# Design review: a nanobody against a putative transcriptional regulator

The surface this nanobody covers is a patch of short strands and loops, mixing hydrophobic and polar side chains, drawn from both ends of the target chain. The target is a putative transcriptional regulatory protein from Gammaproteobacteria, or possibly one domain of it.

Target sequence: MTQYYFNGCIINQEIIFNANMNELRPLAGDGECISLNAPTARCLLLLLQNCGKVISRDEFLAAVWETRGVVVSQNTFYQNISLLRKSLVKAGLSEDIIITVRQKGFSVAPNTLVISSL

Starting nanobody: QVQLQESGGGLVQAGGSLRLSCAASGSISSILVIGWYRQAPGKQRELLASIASDGRTKYADSVKDRFTISRDNAKNTVYLQINSLKPEDTAVYYCNSVQLAEDGEFVAYWGQGTQVTVSS

The two are predicted to dock like this:
């Protein structure tokens, strides 16, 4: 019997996102522990806090960068989404949970199970 | 302080069915989700199905047409019905629970596993 203590979000019972440390880690122990850059982690947090909603590019730019006084290009945003997808796979996620919604933005896939700590 | 005990495994012919049980005991009122996993020799452990305390379920694409997860709250037991079994389903099947500890952090518990062997 193996016992683990953690906080953050458990995604699809496959990986753990530690929002305090900006870190992804496998639940079952075979993936990599991945340290996310702060804006990349904030993109993930915005998605996880808004399951069932489509988040536009402009909403990401505002919430992740502009609230901190930083203006970045659309390319920087797309690079963060690309890196996020790669990091989730490296941490052990078997399905892409980030859906591109054409002409509207991005959302968490509807079949994604997210368990968040209080 | 949750104990999980799997049962219901065994040897079965291809095309057959088994019902696996995960009996939970101890501090079970705080369990948030129970999942079924399997691991074949030399393979990574894979998630098959999960059931959250609110009743939401999730299935891996590889098994969603053949496996069904359910819960009997009176018995504190989660079941995995595994139908149309194939030799590639041969593995040790594990249950896992995630719950909120007293200090507000998540804690996870694993059972010891039950062997399923599917012969052709």

Every structure and outcome here is a prediction, with no affinity measurement behind it. Numbering runs sequentially along each chain rather than by an antibody scheme. Positions refer to the binder, and names such as Q13 to the target unless marked otherwise. Each step modifies the reference, the best design so far, and is compared with it.

## CDR2 and the CDR3 contact with F6

Step 1 makes three replacements: R to N at position 56, L to F at 100 and G to I at 104. The arginine packs against L113, the leucine has no steady partner, and the glycine grazes S117. The variant scores level with the reference and is not kept. In a shifted pose, the asparagine keeps L113 and gains a backbone hydrogen bond with Q13, and the phenylalanine reaches N7 and S117. Framework contacts with Q13 and D30 disappear, perhaps cancelling those gains.

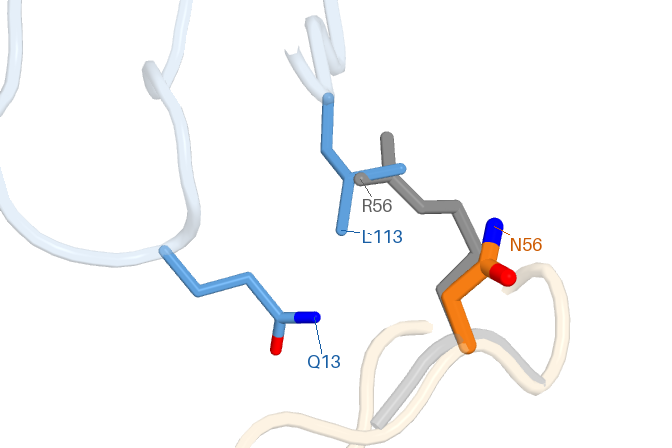
R to N at position 56 near Q13 and L113, with the old binder laid onto the new pose; the old side chain is gray, the new one orange and target residues blue. Each close-up shows one of several predicted models, with close polar atoms joined by dashes; the text counts only contacts that most of the models share.

Step 2 changes F to R at position 106. This CDR3 phenylalanine lies against F6, I10, I115, S116 and S117, and its backbone hydrogen-bonds to that of F6. The result is a poorer predicted binder, with no reliable pose. A charged group is probably costly to bury among these largely hydrophobic neighbours.

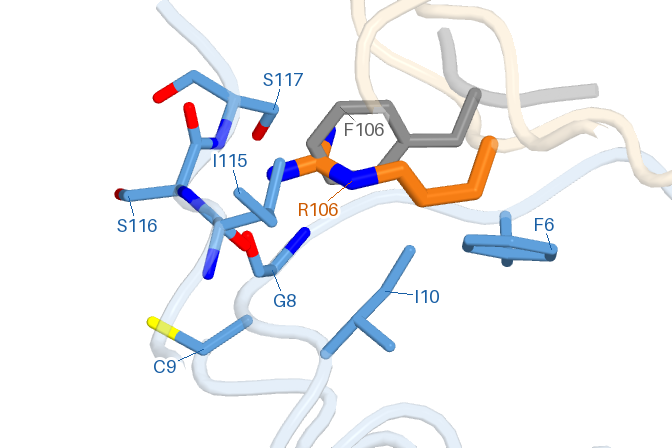
F to R at position 106, laid onto the earlier pose beside F6, I10 and I115.

Step 3 combines R to Q at position 56, K to S at 58 and F to V at 106. Besides the residues facing L113 and F6, this involves a lysine that touches N12, forms a salt bridge with E95 and hydrogen-bonds to the N111 backbone. The variant scores below the reference and cannot be placed with confidence. Serine cannot form that salt bridge and valine fills less space than phenylalanine, but their effects are not separable.

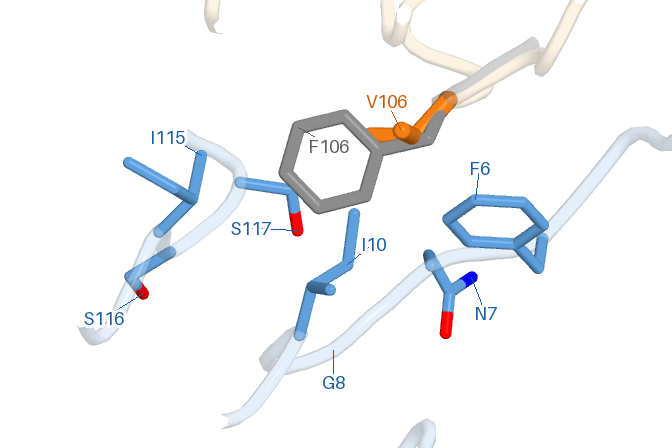
F to V at position 106, laid onto the earlier pose near F6, I10 and I115.

Step 4 tries S to R at position 50, R to K at 56 and Y to F at 109. The serine only brushes Q13 and L113, the arginine rests on L113, and the tyrosine on Q3. Predicted binding is poorer, and the pose is uncertain. Crowding at 50 is plausible, though either conservative replacement could contribute.

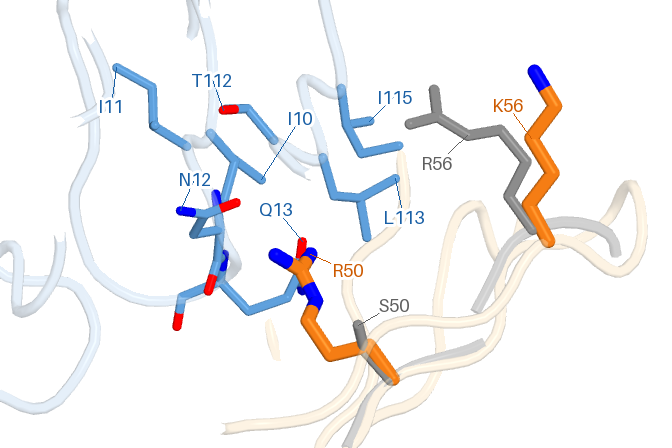
S to R at position 50 and R to K at 56, laid onto the earlier pose near N12, Q13 and L113.

Step 5 changes only S to Q at position 50, the light contact with Q13 and L113. It scores below the reference, again without a dependable pose. Glutamine is also neutral and polar, so its extra length is the likely problem.

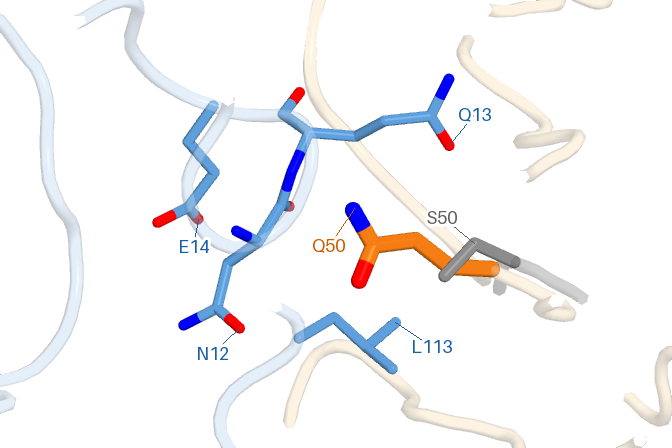
S to Q at position 50, with N12, Q13, E14 and L113.

Step 6 puts F to E at position 106, where the ring meets F6, I10 and I115. This is a poorer predicted binder, and no trustworthy pose emerges. Both charges have now fared badly here, suggesting a need for a nonpolar side chain.

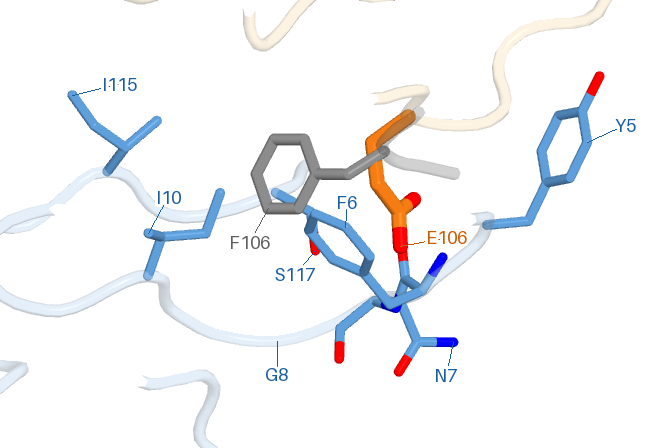
F to E at position 106, laid onto the earlier pose among F6, I10 and I115.

## CDR1 and CDR3 around Q13, I115 and F6

Step 7 changes V to M at position 33, a CDR1 residue resting on Q13. It scores about the same, so the starting design remains the reference. Methionine extends to I115, while the binder's Y37 and W110 pick up A28 and T2. The contacts do not explain why these additions bring no benefit.

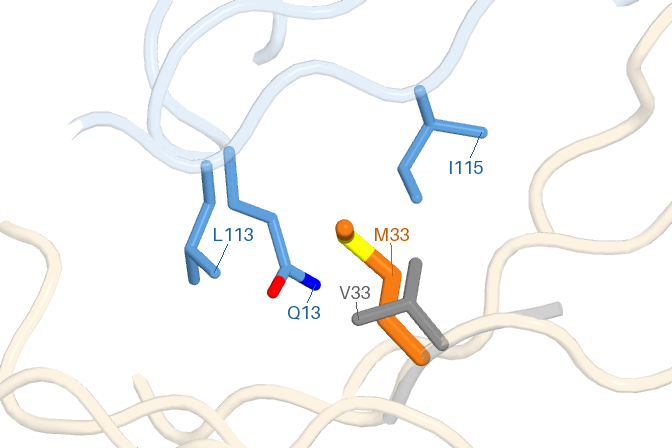
V to M at position 33, beside Q13, L113 and I115.

Step 8 alters a run of CDR3: F to L at position 106, V to A at 107 and A to Q at 108. The phenylalanine occupies the F6 patch, the valine touches Q3 and Y5, and the alanine skims T2, Q3 and Y4. This is a better predicted binder and becomes the reference, with all three replacements carried forward.

Leucine keeps the backbone bond with F6 and most of the packing, though not I10, and alanine retains Y5. Glutamine lies against L27 and forms a backbone-to-backbone bond with Y4, while the binder's Y109 hydrogen-bonds to Y5. Closer pairing with the start of the target chain may explain the gain, but no single replacement can be credited.

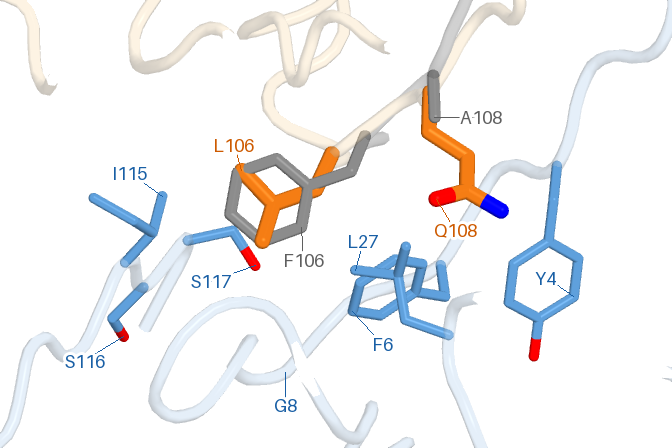
F to L at position 106 and A to Q at 108, with Y4, F6, L27 and I115.

Step 9 makes V to L at position 33, where valine packs against Q13. The variant scores far above the reference and replaces it. Leucine spans I10, Q13 and I115. The pose shifts, and the binder's S50 and Q44 gain hydrogen bonds to Q13 and D30, while its Y37 loses one to the Q13 backbone. Branched leucine probably fits between the isoleucines more snugly than short valine or flexible methionine, although methionine was tested with the earlier CDR3.

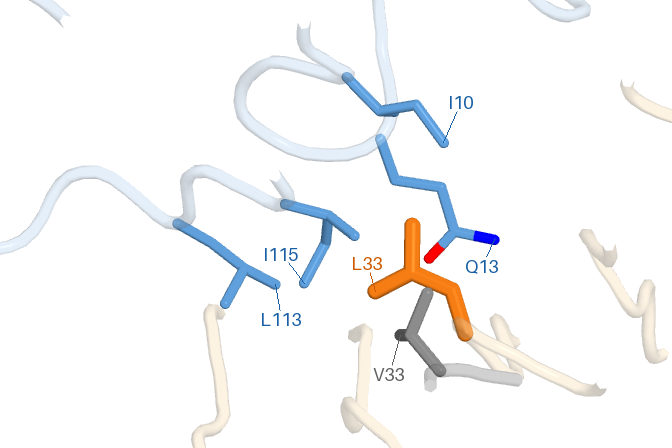
V to L at position 33, with I10, Q13, L113 and I115.

## CDR2 along L113 and V114

Step 10 tests R to N at position 56 alone. In this reference, arginine packs on L113 and hydrogen-bonds to the V114 backbone. The variant is a poorer predicted binder. Asparagine only grazes Q13, and the shifted pose also loses the salt bridge between the binder's K58 and E95. Arginine's reach seems to matter in this arrangement. The same replacement was tolerated in step 1, but it had companions there, and the starting design had no V114 bond to lose.

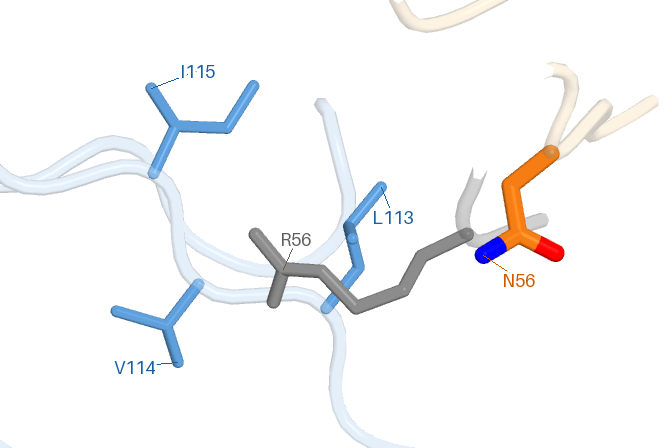
R to N at position 56, near L113, V114 and I115.

Step 11 joins A to T at position 52, R to N at 56 and E to D at 105. The alanine lightly meets L113 and I115, the arginine holds L113 and V114, and the glutamate brushes Y4 and Y5. It scores below the reference. In a different pose, threonine packs on Q13 and I115, asparagine touches L113 without the V114 bond, and aspartate grazes N7, N18 and N20. Losing the arginine may be enough to account for this.

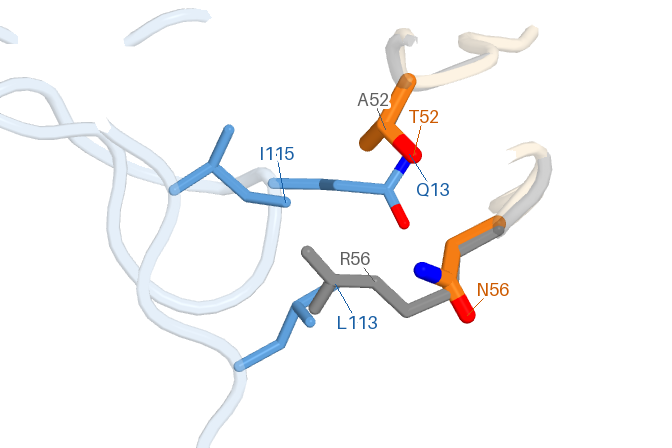
R to N at position 56 and A to T at 52 near Q13, L113 and I115, with the old binder laid onto the new pose.

Step 12 changes T to I at position 57, which has no lasting target contact. A poorer predicted binder results. Isoleucine makes no steady contact either, yet the pose is different. The contacts give no explanation; an effect on the shape of CDR2 is possible.

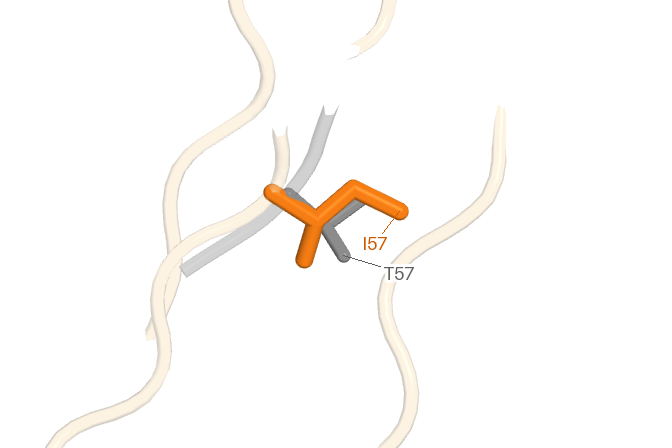
T to I at position 57, with the old binder laid onto the new pose and no target residue close enough to draw.

## Around Q13, L113 and the N-terminal segment

Step 13 makes R to Y at position 56, N to Y at 96 and G to M at 104. The old residues hydrogen-bond to the V114 backbone, Q13 and the F6 backbone, respectively. The variant scores far below the reference. The tyrosines pack on L113 (position 56) and on L27 and A28 (position 96), while methionine only skims N7 and S117. The pose shifts and all those hydrogen bonds vanish, a loss that added bulk apparently cannot repay.

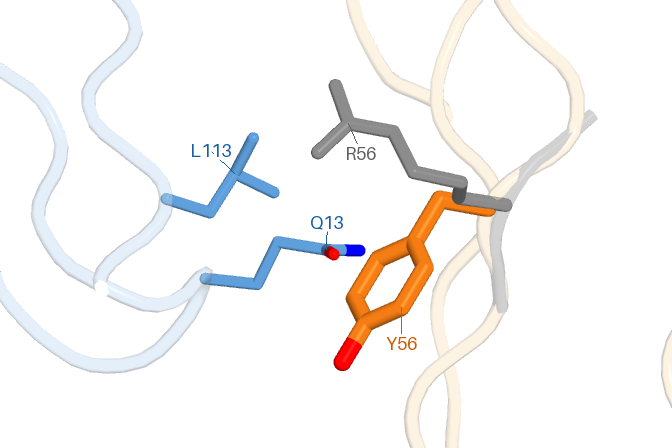
R to Y at position 56 beside Q13 and L113, with the old binder laid onto the new pose.

Step 14 brings S to W at position 50, V to I at 98 and D to V at 103. The serine hydrogen-bonds to Q13, the valine lies on L27, and the aspartate brushes Y4. This is a far poorer predicted binder. Tryptophan packs on Q13 and L113, isoleucine moves to I10, and the new valine finds no steady partner. In the shifted pose, the binder's L33 loses I10 and its R56 loses L113. Crowding at 50 would agree with step 5, though it is not isolated here.

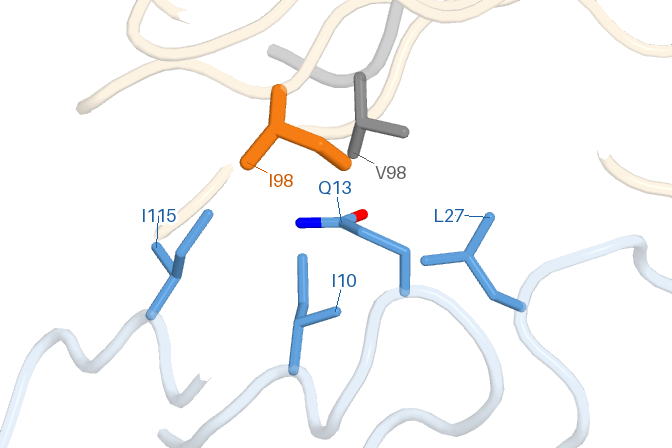
V to I at position 98, with I10, Q13, L27 and I115.

Step 15 combines S to Y at position 50, K to H at 58 and N to L at 96. Serine and asparagine both hydrogen-bond to Q13, and lysine engages N12, E95, N111 and L113. It falls far below the reference. Tyrosine packs on Q13 and L113, histidine has no stable contact, and leucine only grazes Q13 and L27. As the pose shifts, the binder's R56 also releases L113 and V114. Dismantling so much of the polar network is the likely cause.

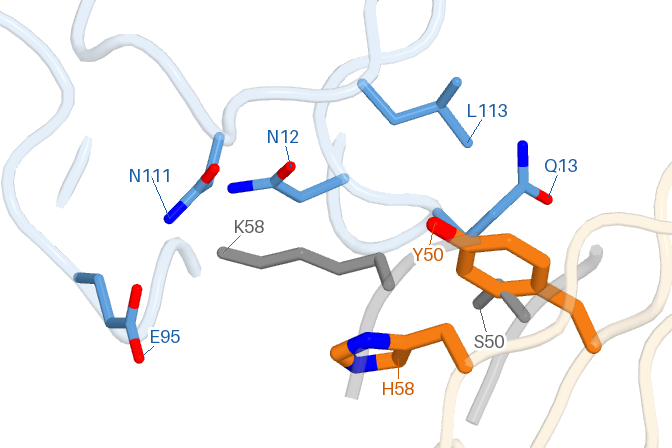
S to Y at position 50 and K to H at 58, with N12, Q13, E95, N111 and L113.

Step 16 makes I to T at position 28, R to D at 56 and A to V at 107. Of the old residues, only arginine has steady contacts, with L113 and V114. The result is a far poorer predicted binder. Valine reaches Y5, but neither threonine nor aspartate engages the target, and the shifted pose separates the binder's L33 from I10. Short, acidic aspartate is a likely contributor, since it cannot donate arginine's hydrogen bond.

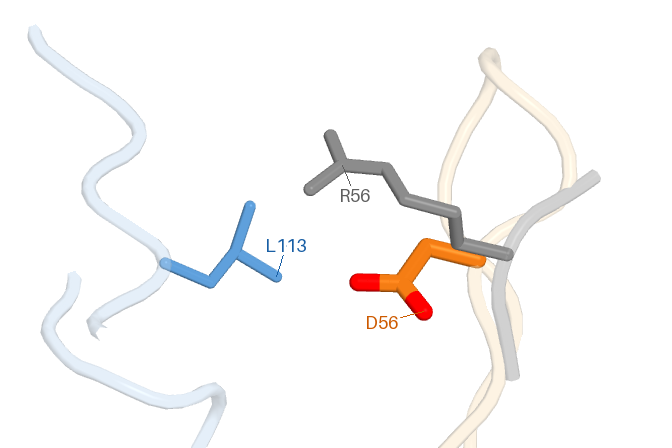
R to D at position 56 near L113, with the old binder laid onto the new pose.

## What the target asks of a binder

The best design comes from step 9 and carries V to L at position 33, F to L at 106, V to A at 107 and A to Q at 108. It is a far better predicted binder than the start, with a confidently modelled interface.

Final nanobody: QVQLQESGGGLVQAGGSLRLSCAASGSISSILLIGWYRQAPGKQRELLASIASDGRTKYADSVKDRFTISRDNAKNTVYLQINSLKPEDTAVYYCNSVQLAEDGELAQYWGQGTQVTVSS

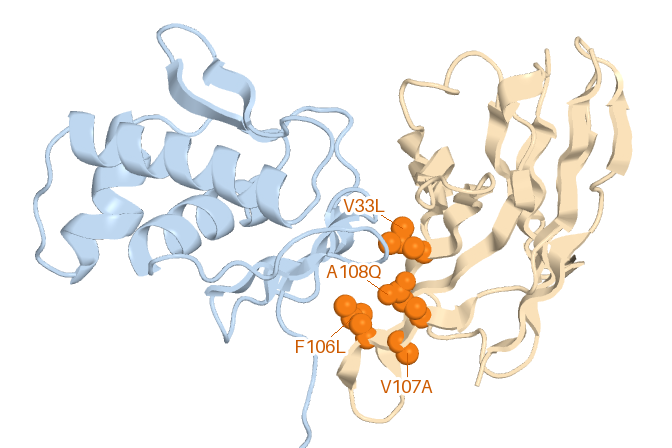
The final complex, with the target pale blue, the binder pale orange and side chains that differ from the start as orange spheres.

The predictions favor hydrophobic cover over F6, I10 and I115. Leucine at position 33, spanning I10, Q13 and I115, is the clearest single gain. Position 106 suits a sizeable nonpolar residue, and its leucine ends up against F6, I10 and I16. Alanine at 107 and glutamine at 108, the latter facing L27, are supported only together with that leucine.

Around this core, the models favor a small serine at 50 and asparagine at 96 for Q13, arginine at 56 for L113 and the V114 backbone, and lysine at 58 for E95 and the N111 backbone. Glycine at 104 pairs with the F6 backbone. The evidence for 58, 96 and 104 comes only from combined replacements.

The predictions argue against charge at 106, larger side chains at 50, a shorter one at 56, isoleucine at 57, and trading polar contacts for bulk.